# Shaping a minibinder against stage III sporulation protein D

A surface rich in lysine and arginine, interspersed with serine, threonine and a few nonpolar side chains, poses a demanding chemical problem. Its polar groups are already comfortable in water, so a binder must offer suitable partners for those it covers. The site considered here, on bacterial stage III sporulation protein D, is such a surface.

Target sequence: MHDYIKERTIKIGKYIVETKKTVRVIAKEFGVSKSTVHKDLTERLPEINPDLANEVKEILDYHKSIRHLRGGEATKLKYKKDEILEGEPVQQS

The binder has 74 residues and faces the target with two helices and their connecting loop.

Starting design: NNQETREDAEAIIALLEDLVYMTIENILDAMGINYEGGEDGTEGPNAPIARAAKRLKRRLTARVKRFVRAAAAQ

Computed backbone of the complex, before any changes:
Amino acid sequence: MHDYIKERTIKIGKYIVETKKTVRVIAKEFGVSKSTVHKDLTERLPEINPDLANEVKEILDYHKSIRHLRGGEATKLKYKKDEILEGEPVQQS
Amino acid sequence: NNQETREDAEAIIALLEDLVYMTIENILDAMGINYEGGEDGTEGPNAPIARAAKRLKRRLTARVKRFVRAAAAQ
């Protein structure tokens, strides 16, 4: 594996462990695609640093579990937050 | 040497793959298409487009790999 790709993979791996940010956020911050970040973390990193890859996998699994919270619950929480914030008082016109 | 040339070709492939991914993702973002919810098979309003974009990424990167590897072997 070329040194540039290896160094990028390690840097992204350490960054997600430190920050717990999502793949989407990290992709924008590093100037690479979400697909590349995901490939670096799930396919490349295990070949370079298996221990770091295991830490990263736990974080990725956590992100997936939030997205897959019984479908409607995750979506409901987002919409609920918008609706709960001093309610949209339909009566105040 | 041939080994260094092949490692350089792999790095070039990785960088070109990222460019393909970025281009497609940026276009979908600019169009307001939510492709993340549909790429893993979950329901979303744009699930068919997200699946098509995933297929396009795969097809384009396969062509890039083929061309670069062929050039590196010459």

Nothing here is measured in a laboratory: the structures and the outcomes are all computed predictions. Each trial is compared with the working design, the best variant so far.

## 1. Position 11

The first trial puts leucine in place of Ala11, which lies in the binder's first helix against the target's His2. Predicted binding affinity following this mutation turns out higher.

Leu11 keeps that contact and also reaches the target's Tyr4 and Ile5, although the binder's Leu15 loses touch with Tyr4. The larger nonpolar side chain probably covers this patch more fully. The binder's Glu25 also gains a hydrogen bond to the backbone of target Ser35. Leu11 is carried forward.

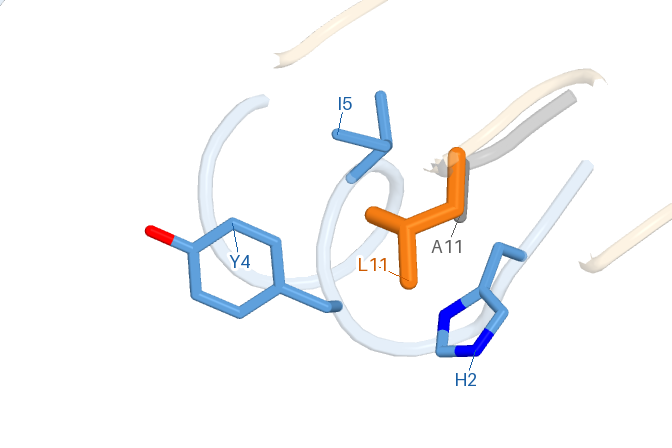
Leucine in place of Ala11, with the old side chain gray, the new one orange, and target His2, Tyr4 and Ile5 blue. Only one of the repeated predictions is pictured each time, with dashes for its possible hydrogen bonds; the text counts only contacts that most of the models share.

## 2. Position 21

Glutamine goes in place of Tyr21, a first-helix residue resting on the target's Ser35. The predicted consequence is greatly weakened binding.

The variant has no reliably modelled placement on the target, so its contacts cannot be read. Possibly the broad aromatic ring provides a seat that flexible glutamine cannot. Tyr21 stays.

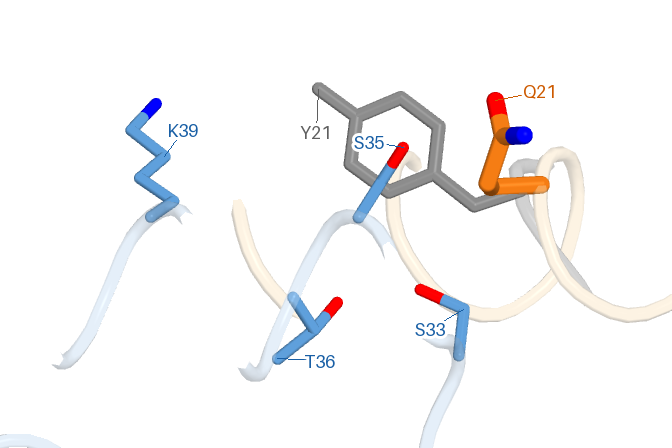
Glutamine in place of Tyr21, with target Ser33, Ser35, Thr36 and Lys39.

## 3. Position 34

This trial puts aspartate in place of Asn34, a loop residue without a consistent target contact. The computed call is that the design is better.

Asp34 has no steady partner either, so contacts do not explain the gain. An added negative charge may suit the positive surface from a distance. Asp34 joins the working design.

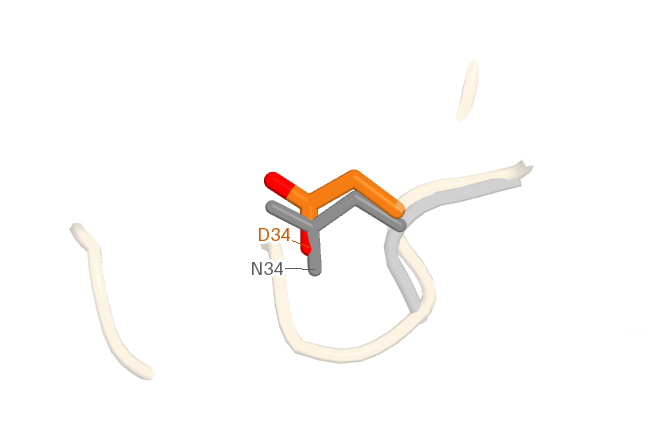
Aspartate in place of Asn34, with the old binder laid onto the new pose and no target residue near enough to draw.

## 4. Positions 37 and 50

Proline goes in place of Gly37 in the loop, and lysine in place of Ala50 in the second helix. Neither old residue touches the target consistently. Bearing both mutations, the binder is predicted to bind more strongly.

Pro37 nestles against the target's Lys34, Ser35 and His38, while Lys50 has no steady partner in this model. The binder's Tyr35 trades its packing and earlier hydrogen bond with target Lys34 for a backbone hydrogen bond. Proline may both add contact surface and stiffen the loop, but this trial cannot divide the credit. Both mutations are kept.

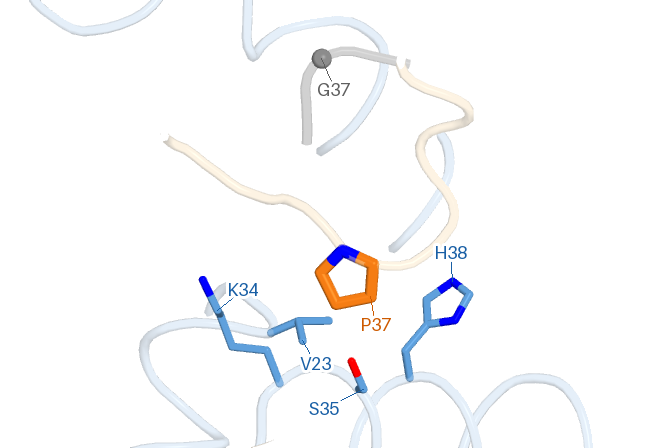
Proline in place of Gly37, with the old binder laid onto the new pose beside target Val23, Lys34, Ser35 and His38.

## 5. Positions 34 and 39

The loop receives glutamate in place of Asp34 and asparagine in place of Glu39. In the working design, Asp34 now forms a salt bridge with the target's Arg24, and Glu39 grazes its Arg67. Predicted affinity following these mutations turns out essentially unchanged.

Glu34 only brushes Arg24, and Asn39 has no regular contact. Elsewhere, binder Glu36 gains a salt bridge to target Arg67 and binder Glu25 settles against target Ser33, while binder Glu17 loses a bridge to target Arg44. The gains and losses may cancel. Neither mutation is kept.

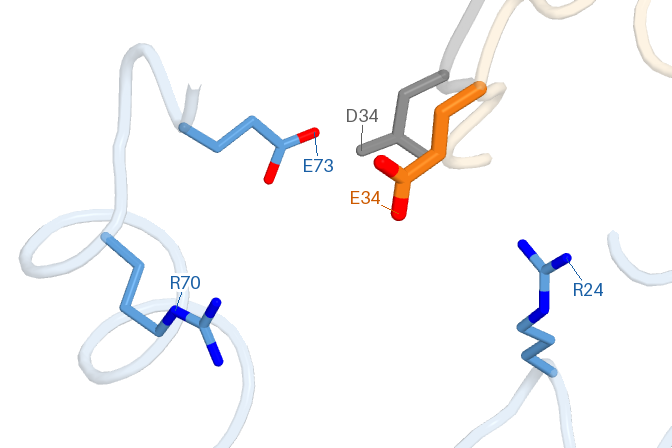
Glutamate in place of Asp34, with target Arg24, Arg70 and Glu73.

## 6. Position 14

Valine goes in place of Ala14, which meets the target's Ile5 from the first helix. The modelled consequence is roughly preserved binding.

Val14 touches both Ile5 and the target's Arg44, but the salt bridge from binder Glu17 to Arg44 disappears. The extra bulk seems to exchange one interaction for another. Ala14 remains.

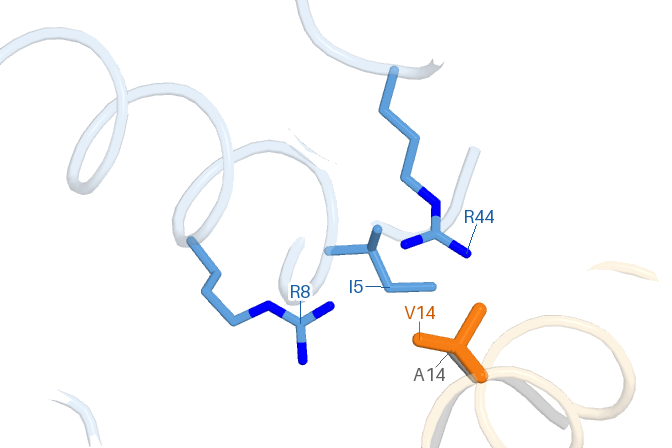
Valine in place of Ala14, with target Ile5, Arg8 and Arg44.

## 7. Position 18

Serine goes in place of Asp18 in the first helix. The aspartate lies against the target's Val32 and Thr36, and hydrogen-bonds to Thr36 and to both the backbone and side chain of its Ser33. The computed call is far worse.

Ser18 still touches and bonds to Thr36 but loses Val32 and Ser33. A short, neutral hydroxyl side chain probably cannot span the groups that a carboxylate links together. Asp18 is retained.

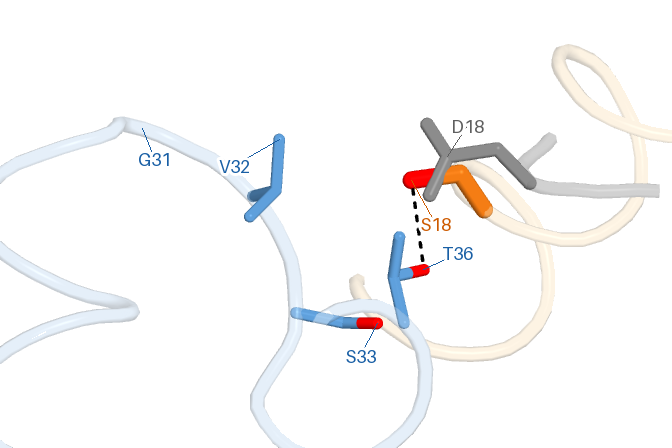
Serine in place of Asp18, with target Gly31, Val32, Ser33 and Thr36.

## 8. Position 57

This trial puts methionine in place of Lys57, which hydrogen-bonds to the target's Ser35 from the second helix. Bearing this mutation, the binder is expected to bind more strongly.

Met57 only skims Ser35, so no new contact accounts for the result. Removing a positive charge near a lysine-rich surface may be worth more than the lost hydrogen bond. Met57 enters the working design.

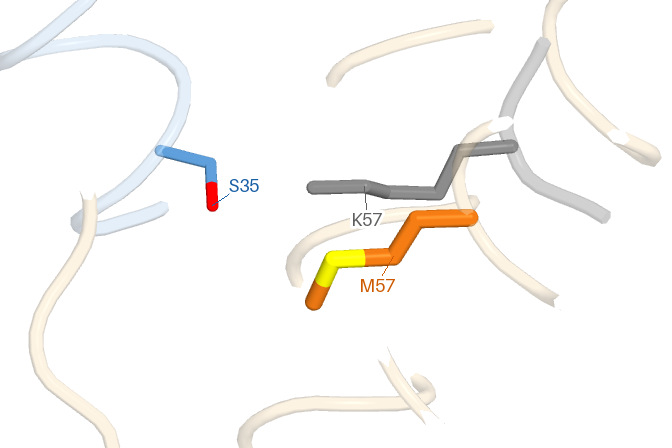
Methionine in place of Lys57, with target Ser35.

## 9. Position 37

Serine goes in place of Pro37, the loop residue seated on the target's Lys34, Ser35 and His38. Predicted affinity following this mutation turns out much lower.

Ser37 leaves that patch and makes only glancing contact with target Arg67. Binder Glu36 stops packing against Arg67, although binder Tyr35 regains its packing on target Lys34. Without the proline ring, the loop probably loses both a snug contact and a restraint on its shape. Pro37 stays.

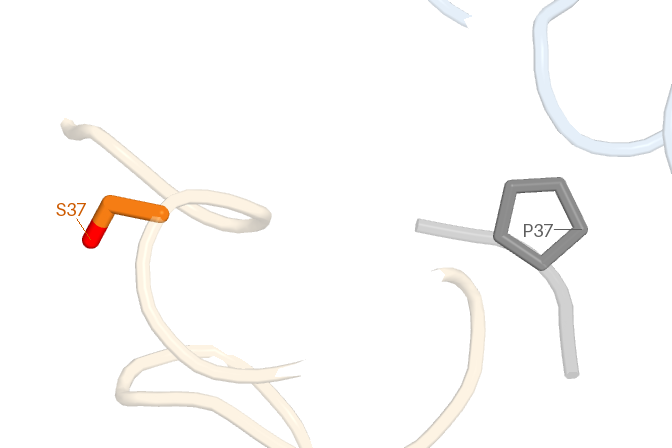
Serine in place of Pro37, with the old binder laid onto the new pose and no target residue near enough to draw.

## 10. Position 18

Histidine goes in place of Asp18, whose target partners are Val32, Ser33 and Thr36. The predicted consequence is sharply weakened binding.

His18 touches Val32 and Ser33 and still bonds to the Ser33 backbone and to Thr36. It lacks the bond to the Ser33 side chain and the packing against Thr36. Since smaller serine and larger histidine both fare badly, the site appears to need aspartate's charge, its geometry, or both. The mutation is dropped.

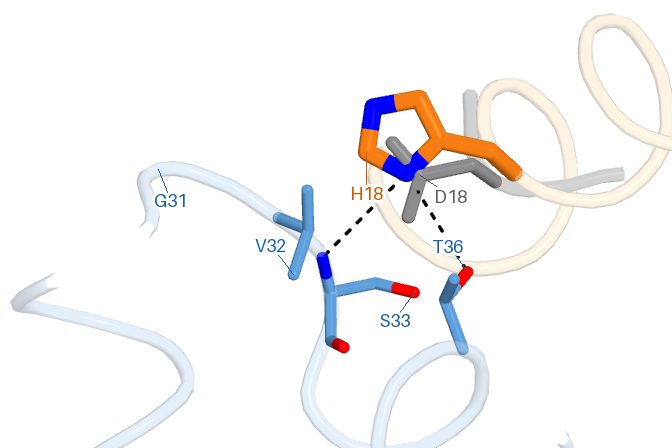
Histidine in place of Asp18, with target Gly31, Val32, Ser33 and Thr36.

## 11. Position 37

This trial puts leucine in place of Pro37, again at the loop's contact with target Lys34, Ser35 and His38. The computed verdict is much worse.

Leu37 keeps Lys34 and His38 and reaches the target's Val23, but loses Ser35. Nonpolar contact alone therefore seems insufficient, which points to proline's compact shape or constrained backbone. The working design keeps proline.

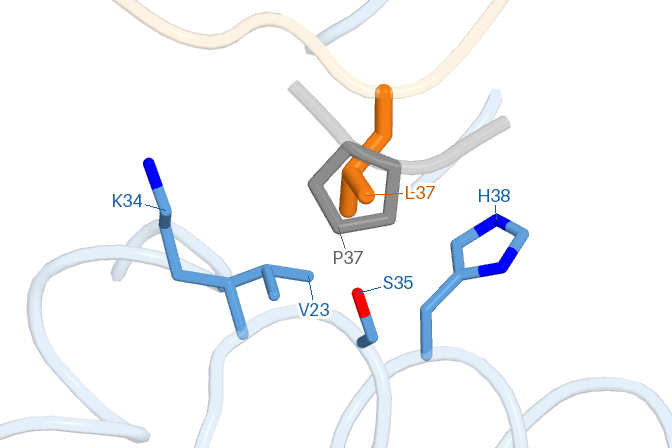
Leucine in place of Pro37, with target Val23, Lys34, Ser35 and His38.

## 12. Position 36

Tryptophan goes in place of Glu36, a loop residue that now lies along the target's Arg67 and forms a salt bridge with it. Bearing this mutation, the binder is predicted to bind far less strongly.

Trp36 still leans on Arg67 but cannot form the bridge. New contacts from binder Glu10 to target Ile5 and from binder Tyr35 to target Ser35 do not compensate. The lost charge is a likely cause, though the bulky ring may also disturb the loop. Glu36 remains.

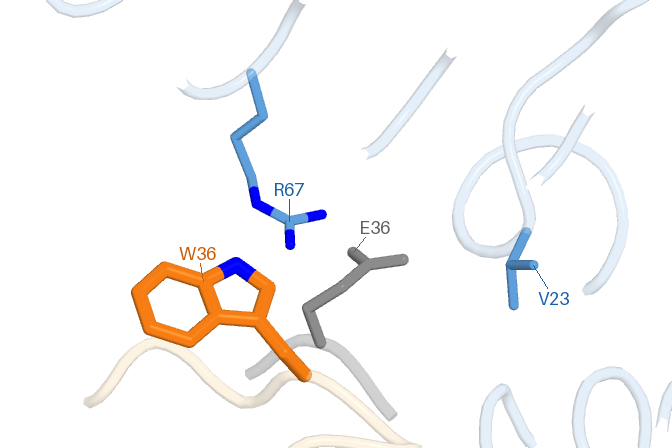
Tryptophan in place of Glu36, with target Val23 and Arg67.

## 13. Position 25

Tyrosine goes in place of Glu25 in the first helix. The glutamate touches the target's Ser33 and Lys34, and hydrogen-bonds to the backbone of Lys34 and Ser35 and to the Ser35 side chain. Modelled affinity following this mutation turns out far lower.

Tyr25 rests on Lys34 and Ser35 and keeps the side-chain bond, but the backbone bonds vanish. Packing is also lost between binder Asp18 and target Thr36, and between binder Met22 and target Val32. Lys34 and Ser35 begin a target helix, where exposed backbone NH groups probably favor a carboxylate over a bulky phenol. Glu25 is retained.

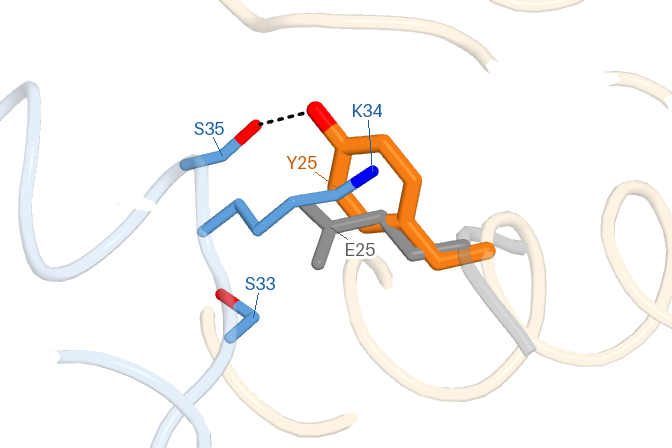
Tyrosine in place of Glu25, with target Ser33, Lys34 and Ser35.

## 14. Position 17

Methionine goes in place of Glu17, which forms a salt bridge from the first helix to the target's Lys39. The predicted consequence is largely preserved binding.

Met17 finds no steady partner, and binder Asp18 loses its packing on target Thr36. However, binder Lys65 is no longer close to the like-charged Lys39. That relief may offset the losses, or the bridge may simply contribute little. Glu17 stays.

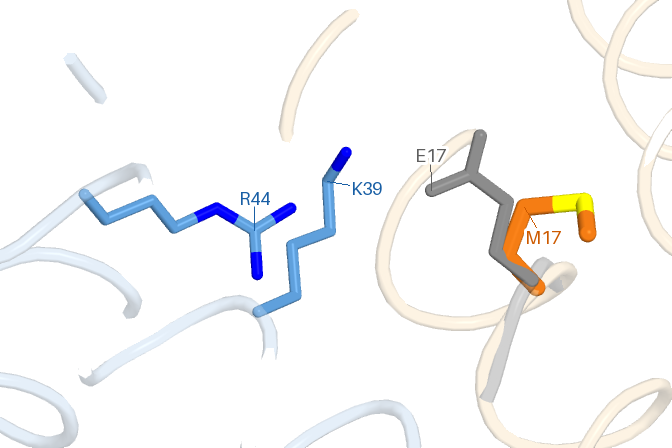
Methionine in place of Glu17, with target Lys39 and Arg44.

## 15. Position 29

This trial puts asparagine in place of Asp29, a first-helix residue with no regular target contact. The computed call is no appreciable difference.

Asn29 likewise has no partner, suggesting that negative charge does not matter equally everywhere on the binder. The mutation is not adopted.

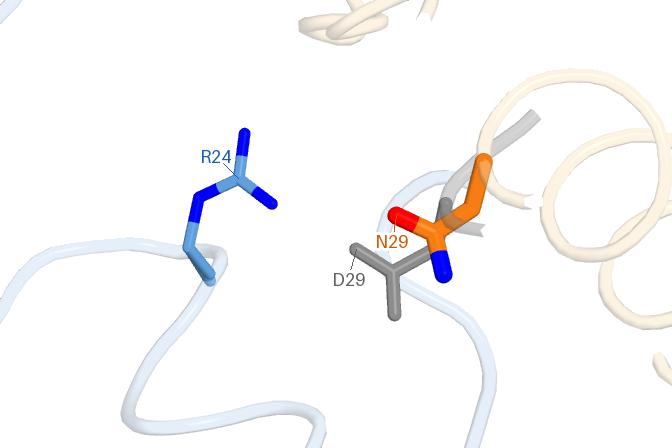
Asparagine in place of Asp29, with target Arg24.

## 16. Position 49

Threonine goes in place of Ile49, which sits in the second helix without consistently touching the target. Bearing this mutation, the binder is expected to bind with about the same strength.

Thr49 also stays off the interface, which probably explains the tolerance. The working design keeps Ile49.

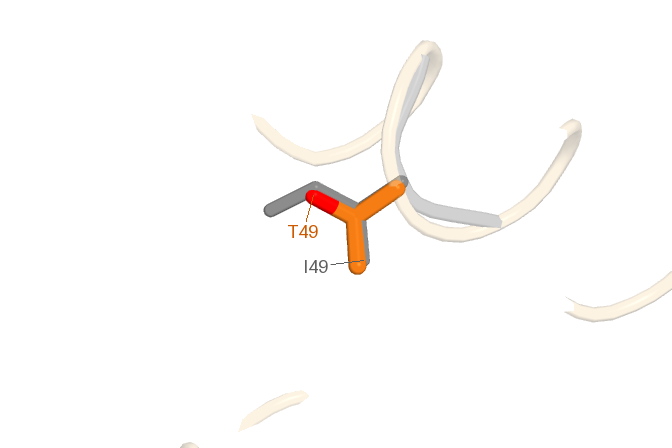
Threonine in place of Ile49, with the old binder laid onto the new pose and no target residue near enough to draw.

## 17. Positions 37 and 50

Tyrosines go in place of Pro37 and Lys50. The proline sits on the target's Lys34, Ser35 and His38, and the lysine now forms a salt bridge with its Glu73. Predicted affinity following these mutations turns out much lower.

Tyr37 scarcely reaches Lys34, Tyr50 has no steady contact, and the binder shifts on the target. Binder Asp18 loses its packing on target Thr36, while binder Glu10 meets target Ile5. Earlier trials suggest that losing proline could suffice, but the share due to position 50 is unknown. Neither mutation is kept.

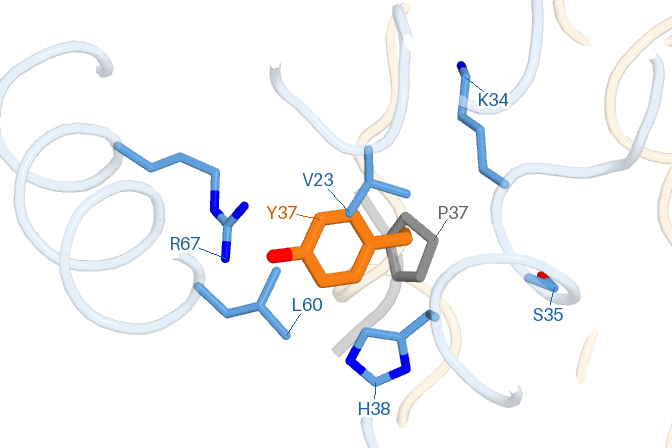
Tyrosine in place of Pro37, with target Val23, Lys34, Ser35, His38, Leu60 and Arg67.

## What this target wants from a binder

The best design of the series carries Leu11, Asp34, Pro37, Lys50 and Met57. Its interface is modelled with confidence, and its predicted binding is far better than that of the starting design.

Final sequence: NNQETREDAELIIALLEDLVYMTIENILDAMGIDYEPGEDGTEGPNAPIKRAAKRLMRRLTARVKRFVRAAAAQ

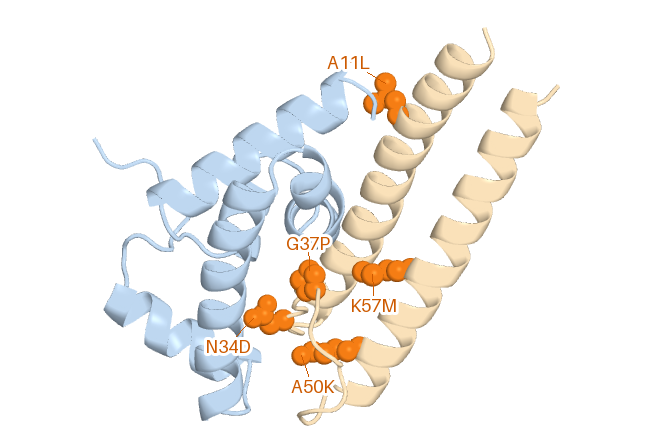
The final complex, with the target pale blue, the binder pale orange, and side chains that differ from the start as orange spheres.

The predictions favor carboxylates at binder positions 18 and 25, where aspartate and glutamate hydrogen-bond to the target's stretch from Ser33 to Thr36. On the same helix, they favor tyrosine at 21 against target Ser35, and leucine at 11 over target His2, Tyr4 and Ile5. In the loop, they favor proline at 37 and acidic residues at 34 and 36, facing target Arg24 and Arg67. Methionine is preferred to lysine at 57, while the separate value of Lys50 remains untested.

Binder positions 14, 17, 29 and 49 tolerate the mutations tried. The predictions argue against replacing Pro37, giving up the ring of Tyr21, or exchanging the acids at 18, 25 and 36 for neutral side chains, even ones that still touch the target.